Researcher: The target is co-chaperonin GroES from Polynucleobacter necessarius subsp. necessarius.

Target sequence: MNLRPLHDRVIIKRLDQESKTASGIIIPDAAAEKPDQGEVLAVGPGKRDDGGKLNAPDVKVGDRVLFGKYAGQTVKVDSEELIVMREDDIMAVVQK

Starting binder: GPMRELRRVLKYQQMYGGLQVHLAQLQRMLRAARGSPEEDRRFLRRQIRQAQEMLEILVPAIAVAKRARREAVAAARRAGRDPSAPDPDQ

A model of the two together, with the target as the first chain:
């Protein structure tokens, strides 16, 4: 990984979405925001609290996570599009 | 703070509502796809399952966010703050 996230930041790769079939069925956009899914590629060390304790994010590399469509910042690294996002922007870890 | 947690609750509820609308539309598309190739119907059923899974994830996430807001409101009141005022640094 060419990015090392700082503080409570997490690096996420957005999962590919199936948006149509070979016959051309197109999934319409809903009027309201839909959440997206991604895989956690890297996790920052966390934030320090007032007592100096380092509080690591509650996600780990390999987790599949749910987040808002516009959460985080998109960056391109070695022709790969990744998202840098704070832990607070992650809604949930998807359980098997 | 109370206002940050409220914004999270509202955001998650908006996503839940949007997913419900999306699910209803997918179900209408599947009903309209009677007589369509099996690949098309299988694709729509897969989309429906994904939407249902996301709704199932959002239910407990909303409950957690609502609890966090209630705790933030209680903490603000113990500190003598107005829970409806902007959070510090917000």
């Amino acid at each position: 990984m060419n990015l090392r996230p700082l503080h409570d930041r997490v690096i996420i790769k957005r999962l590919d979405q199936e948006s149509k079939t070979a016959s051309g069925i197109i999934i319409p956009d809903a009027a309201a925001e839909k959440p997206d899914q991604g895989e956690v590629l890297a996790v920052g060390p966390g934030k320090r609290d007032d007592g100096g304790k380092l509080n690591a994010p509650d996600v780990k590399v390999g987790d599949r996570v749910l987040f808002g469509k516009y959460a985080g910042q998109t960056v391109k690294v070695d022709s790969e599009e990744l998202i840098v996002m704070r832990e607070d922007d992650i809604m949930a870890v998807v359980q098997k | 703070g109370p206002m940050r947690e409220l914004r999270r609750v509202l955001k998650y509820q908006q996503m839940y509502g949007g997913l419900q609308v999306h699910l209803a539309q997918l179900q209408r598309m599947l009903r309209a796809a009677r007589g369509s190739p099996e690949e098309d119907r299988r694709f729509l059923r897969r989309q429906i399952r994904q939407a249902q899974e996301m709704l199932e994830i959002l239910v407990p996430a909303i409950a957690v966010a609502k609890r966090a807001r209630r705790e933030a409101v209680a903490a603000a009141r113990r500190a003598g703050r107005d829970p409806s005022a902007p959070d510090p640094d917000q």

Modeller: Every structure here, and every verdict on binding, is computed rather than measured.

Researcher: Assume p.Ser84Asp is introduced into the binder. Is binding predicted to drop?

Modeller: No, it's predicted to stay level. Neither serine nor aspartate makes lasting contact with the target from this loop position, so the added charge has no evident partner. The starting binder remains the parent sequence.

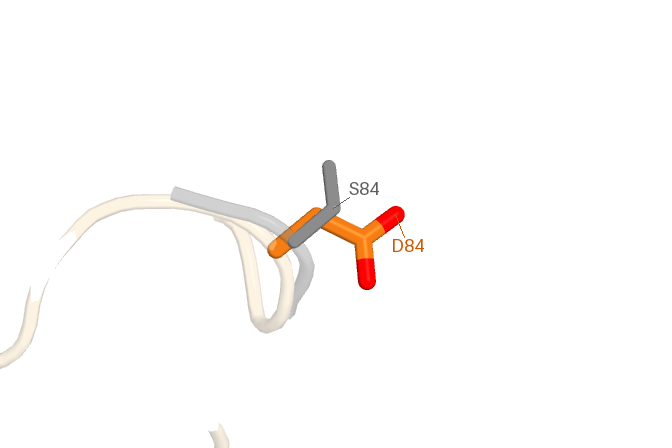
The binder's p.Ser84Asp site, with the old side chain gray and the new one orange; target residues, blue when shown, are too distant to appear. The close-ups each come from a single predicted structure, whose polar contacts are dashed; the description keeps to bonds found in a majority of the models.

Researcher: What happens to binding if we go with p.Gly18Ala?

Modeller: It's roughly unchanged in the prediction. In helix 1, glycine grazes the target's Ala32, while alanine rests against its Glu33. A salt bridge also appears between binder Glu53 and target Arg64, but these contacts bring no clear benefit, so Gly18 stays.

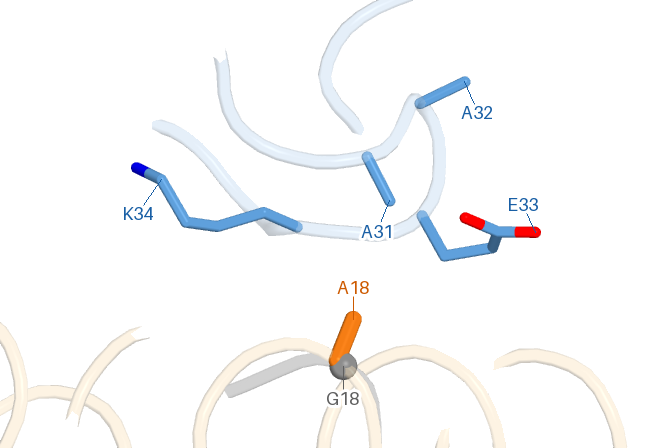
The p.Gly18Ala site beside target Ala31, Ala32, Glu33 and Lys34.

Researcher: Does p.Tyr12Leu represent an improvement in binding?

Modeller: Yes, a predicted improvement, and it enters the parent sequence. Both side chains sit against target Met91 from helix 1. With leucine, binder Arg8 gains hydrogen bonds to the target backbone at Asp88, Ile90 and Met91, although binder Ile57 and Leu58 lose contact with target Leu66 and Met91, respectively. The smaller hydrophobic residue may let the helix settle where Arg8 can reach that backbone.

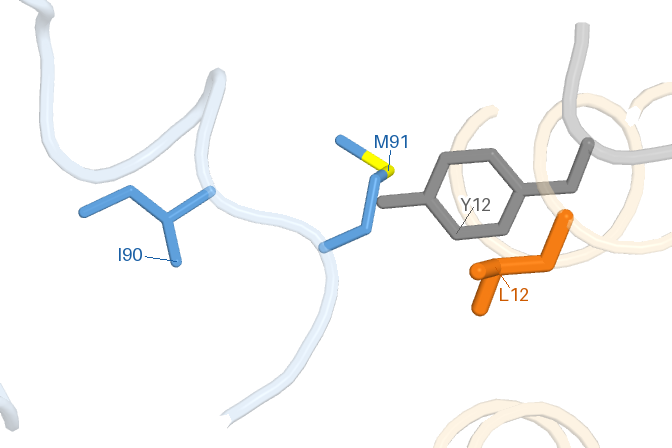
The p.Tyr12Leu site with target Ile90 and Met91.

Researcher: Does p.Leu10Arg strengthen or weaken the complex?

Modeller: It's predicted to do neither. This helix 1 position has no persistent target contact with either residue, which probably explains why trading a hydrocarbon for a charge matters so little. Leu10 stays.

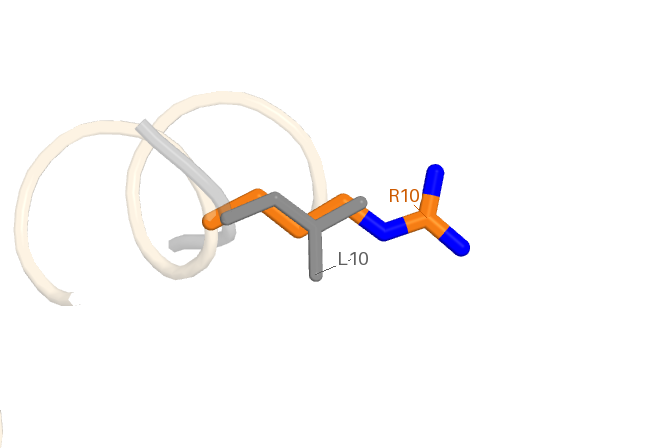
The p.Leu10Arg site, with no target residue near enough to draw.

Researcher: Tell me plainly whether p.Leu19Ser helps or harms binding.

Modeller: It helps, by the prediction, and is carried forward. Leucine in helix 1 leans on target Lys34, whereas serine only brushes Lys34 and Pro35. Binder Arg4 gains contact with target Asp88, but binder Arg8 loses its hydrogen bonds to the target's Asp88 and Met91 backbone, and binder His22 leaves target Ala30. A small polar residue may suit the lysine's surroundings, though the contacts don't really explain the gain.

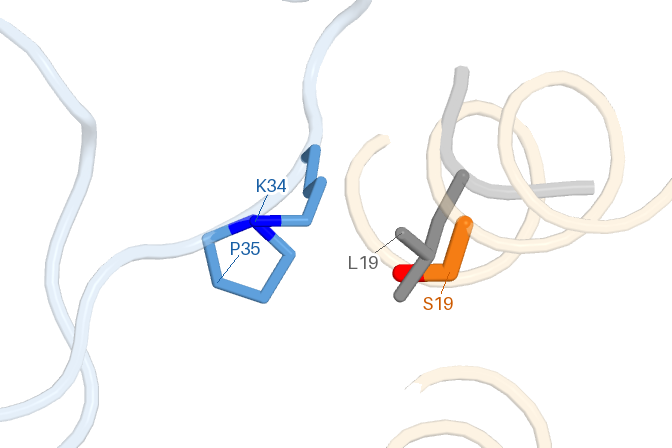
The p.Leu19Ser site with target Lys34 and Pro35.

Researcher: Is p.Met15Trp harmful or helpful to the complex?

Modeller: Helpful, as modelled, so it joins the parent sequence. Methionine in helix 1 already touches target Glu33, Pro35, Phe67 and Met91. Tryptophan keeps those and adds Lys34, Leu66 and Gly68, suggesting that its broad, rigid ring covers this patch more fully. Binder Gln14 also gains a hydrogen bond to target Glu33, while binder Arg4 loses its packing against target Asp88.

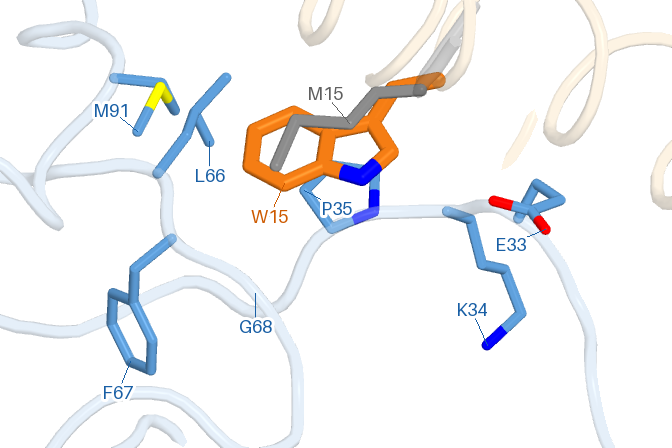
The p.Met15Trp site among target Glu33, Lys34, Pro35, Leu66, Phe67, Gly68 and Met91.

Researcher: Suppose we introduce p.Phe43Gln. Is binding predicted to drop?

Modeller: Yes, it's predicted to drop. From helix 2, phenylalanine lies against target Glu18, Lys20, Thr21, Ile25 and Ile27. Glutamine keeps only Thr21 and adds a hydrogen bond to the target's Ala22 backbone. Binder Asp40 gains one to the backbone of target Ser23, but binder Leu44 loses target Ile25. The polar gains apparently cannot replace hydrophobic packing against this loop, so Phe43 stays.

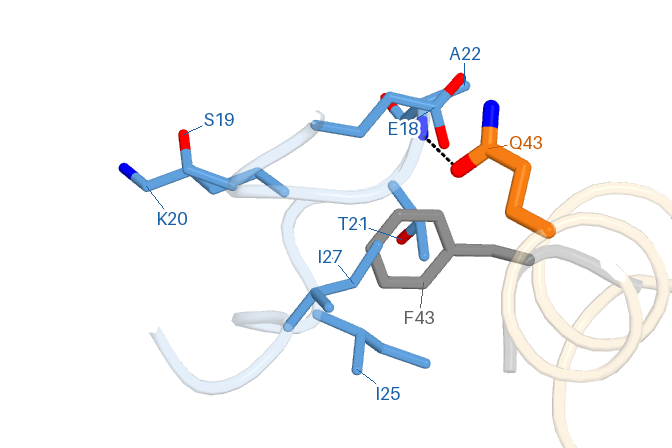
The p.Phe43Gln site with target residues including Glu18, Lys20, Thr21, Ala22, Ile25 and Ile27.

Researcher: What happens to binding with p.Glu39Asp?

Modeller: Very little, according to the prediction. Glutamate in helix 2 only skims target Thr21 and Ala22, and the shorter aspartate has no regular contact. There seems to be little to lose here. The parent sequence keeps Glu39.

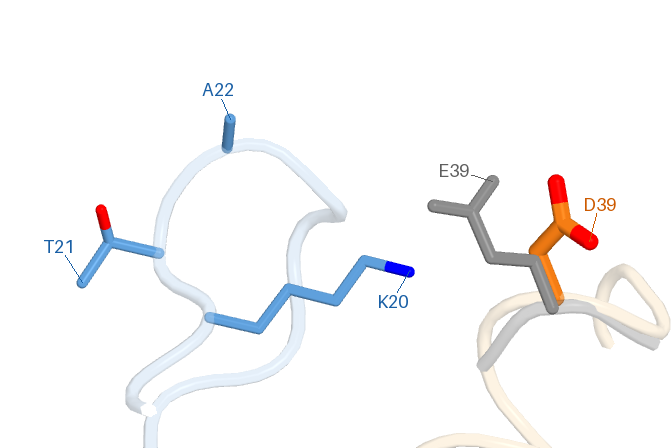
The p.Glu39Asp site near target Lys20, Thr21 and Ala22.

Researcher: Is the p.Gln90Arg variant an improvement?

Modeller: No, predicted binding is neither better nor worse. At the end of the binder's tail, both residues merely graze target Lys47. Binder Arg8 gains a hydrogen bond to the backbone of target Glu87 without evident benefit, and Gln90 stays.

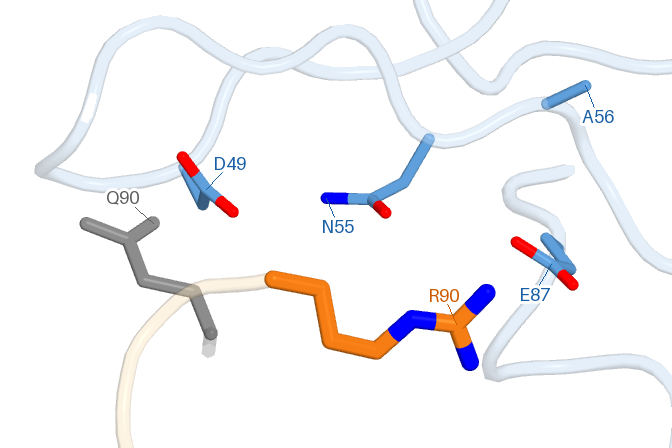
The p.Gln90Arg site, with the old binder overlaid on the new pose, near target Asp49, Asn55, Ala56 and Glu87.

Researcher: Does p.Met29Glu make the complex stronger or weaker?

Modeller: Neither, as computed. Methionine in helix 1 lightly touches target Ile25, Ile26 and Ile27, and glutamate gives up that contact, which is probably too marginal to matter. Binder Arg8 gains a hydrogen bond to the target's Glu87 backbone, while binder Gln14 loses its bond to target Glu33. Met29 is retained.

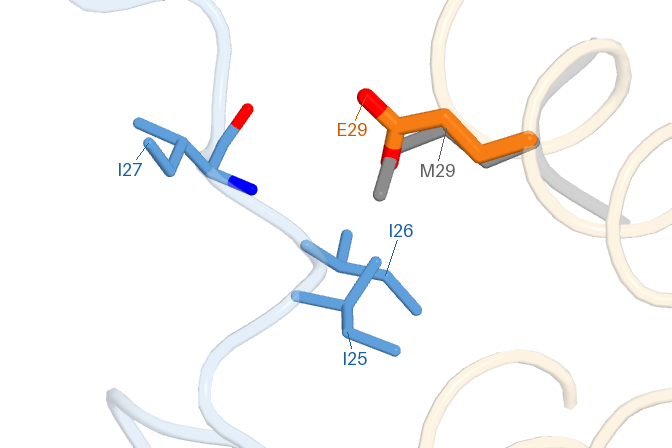
The p.Met29Glu site beside target Ile25, Ile26 and Ile27.

Researcher: Plainly, does p.Arg46His help or harm binding?

Modeller: Neither, really, in the prediction. Arginine in helix 2 forms a salt bridge with target Glu18, while histidine holds no stable contact. Binder Arg4 and Arg8 pick up contacts with target Asp88 and Glu87, respectively. Either those compensate or the bridge contributes little, as is common when water competes for the charges. Arg46 stays.

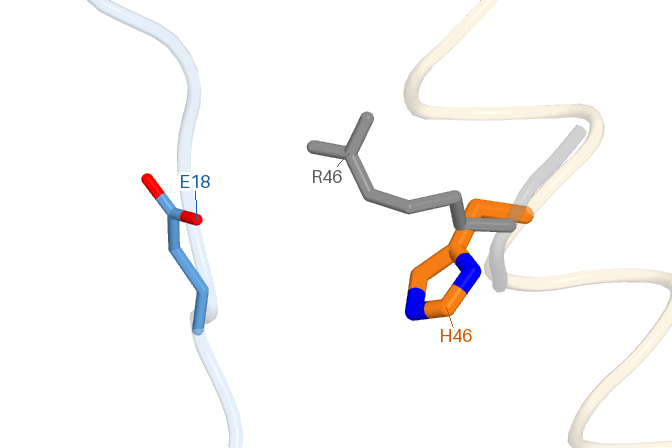
The p.Arg46His site with target Glu18.

Researcher: Is p.Ala61Asp harmful or helpful?

Modeller: It's predicted to be harmful. Alanine in helix 2 just reaches target Ala92, and aspartate presses against it. Binder Leu12 loses target Met91, even as target Asp88 gains packing from binder Arg4 and a salt bridge from binder Arg8. A plausible cost is stripping water from a carboxylate beside a nonpolar stretch of strand. Ala61 is kept.

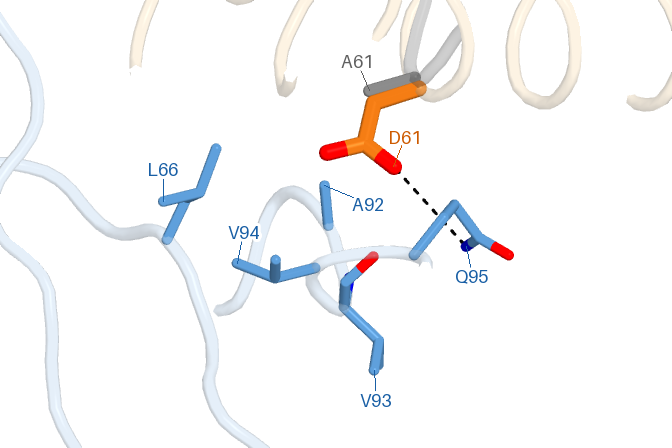
The p.Ala61Asp site with target Leu66, Ala92, Val93, Val94 and Gln95.

Researcher: Assume the next trial introduces p.Asp89Asn. Is binding expected to fall?

Modeller: No, it's expected to hold level. In the binder's tail, aspartate brushes target Asp49 and Asp50, while asparagine brushes target Lys47. Removing a negative charge near other acids could ease repulsion, but these contacts seem too faint to count. Asp89 stays.

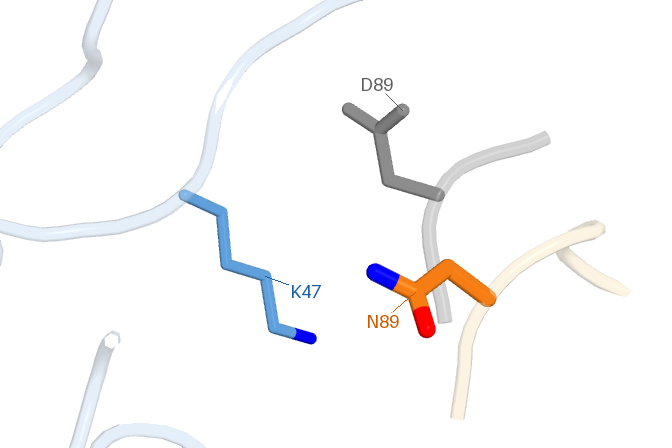
The p.Asp89Asn site near target Lys47, with the old binder overlaid on the new pose.

Researcher: What happens if we go with p.Gln14Lys?

Modeller: Predicted binding is roughly unchanged. Glutamine in helix 1 lies against target Glu33 and hydrogen-bonds to it. Lysine keeps the packing and forms a salt bridge instead. One polar interaction seems to replace another of similar worth, so Gln14 remains.

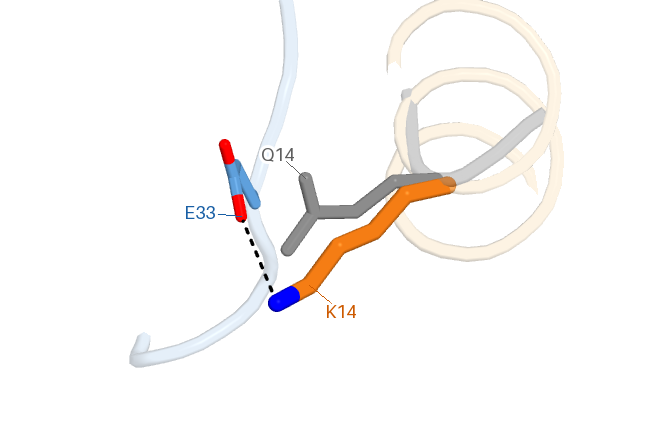
The p.Gln14Lys site with target Glu33.

Researcher: Does p.Arg7Tyr improve on the parent sequence?

Modeller: No, computed binding is no better and no worse. Arginine in helix 1 hydrogen-bonds to the backbone of target Asp88. Tyrosine instead rests on target Met91, while binder Arg4 gains packing against target Asp88. The exchange looks about even, and the mutation isn't kept.

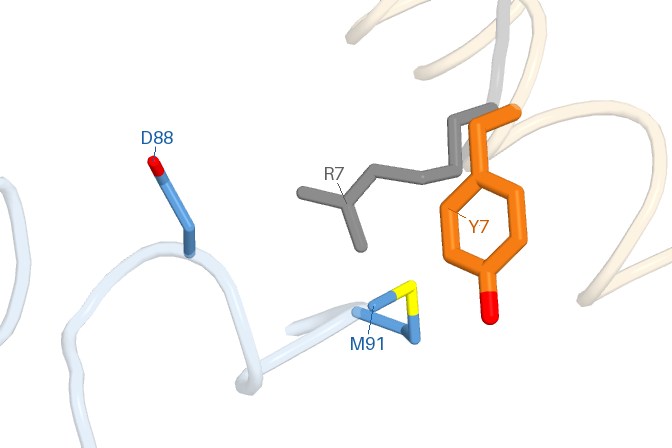
The p.Arg7Tyr site with target Asp88 and Met91.

Researcher: Does p.Gln25Val strengthen or weaken the complex?

Modeller: It does neither in the prediction. Both residues meet target Pro28 from helix 1, so that contact apparently doesn't need the amide. Binder Arg4 and Arg8 add contacts with target Asp88 and Glu87, respectively, again without clear benefit. Gln25 stays.

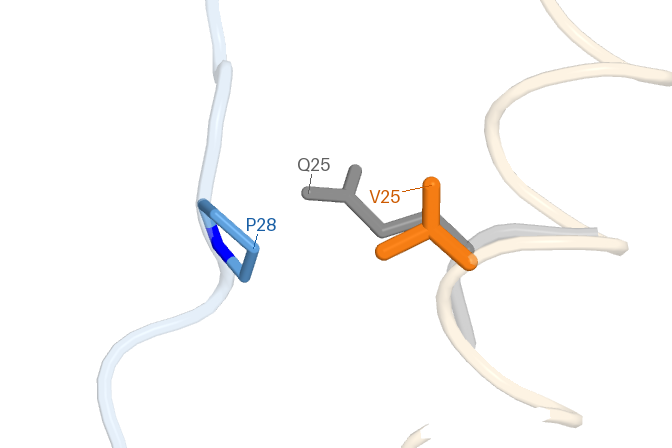
The p.Gln25Val site with target Pro28.

Researcher: Tell me whether p.Leu58Phe helps or harms binding.

Modeller: It harms predicted binding. Leucine in helix 2 only skims target Leu66, while phenylalanine settles against both Leu66 and Pro35. However, binder Met54, a helical turn away, loses target Pro35, Gln37 and Leu66. The larger ring seems to displace a useful neighbour, and the same Arg4 and Arg8 gains as in the previous trial don't rescue it. Leu58 stays.

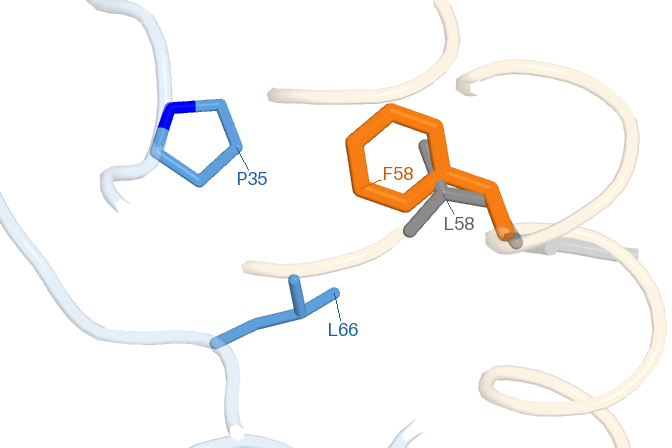
The p.Leu58Phe site with target Pro35 and Leu66.

Researcher: Is p.Arg8Tyr harmful or helpful to the complex?

Modeller: Harmful, as modelled. Arginine in helix 1 hydrogen-bonds to the backbone of target Ile90 and lies along target Met91. Tyrosine keeps the Met91 contact but bonds to target Asp88 instead, and binder Leu12 loses its hold on target Met91. The rigid ring probably cannot match arginine's flexible reach without disturbing nearby packing. Arg8 is retained.

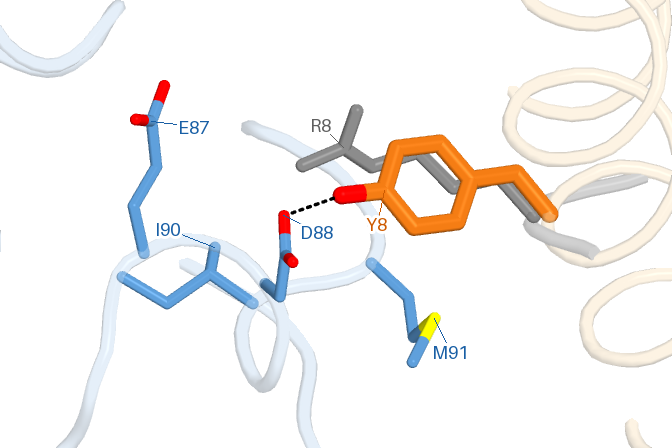
The p.Arg8Tyr site with target Glu87, Asp88, Ile90 and Met91.

Researcher: Which design comes out best overall?

Modeller: The one carrying p.Tyr12Leu, p.Leu19Ser and p.Met15Trp. It is predicted to bind far better than the starting binder, and its interface is modelled with confidence.

Final binder: GPMRELRRVLKLQQWYGGSQVHLAQLQRMLRAARGSPEEDRRFLRRQIRQAQEMLEILVPAIAVAKRARREAVAAARRAGRDPSAPDPDQ

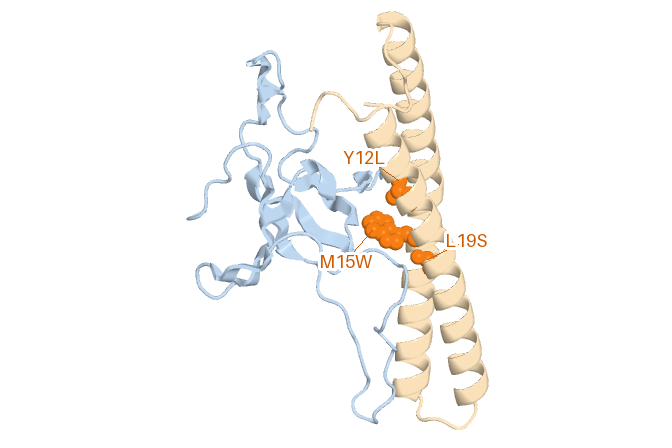
The whole final complex, with the target pale blue, the binder pale orange and the side chains that differ from the start as orange spheres.

Researcher: What does this target want from a binder?

Modeller: On binder helix 1, the predictions favor a broad aromatic, Trp15, spanning the target patch around Pro35, Phe67 and Met91. Beside it, they favor a compact hydrophobic Leu12 against target Met91, a long, flexible Arg8 bonding to the target's Ile90 backbone, and small, polar serine over leucine at position 19.

On binder helix 2, they favor aromatic Phe43 against the target loop bearing Ile25 and Ile27, and room for binder Met54 to reach target Pro35, Gln37 and Leu66. Binder Asp40 hydrogen-bonds to target Thr21 and Ser23, though neither it nor Met54 is mutated in any trial.

The predictions argue against giving the binder glutamine at 43, a negative charge at 61, or a bulky ring at 8 or 58. Each such mutation makes a new contact while costing another binder residue its packing. Changes to the tail and to peripheral charges make little predicted difference, so the hydrophobic contacts appear to deserve priority.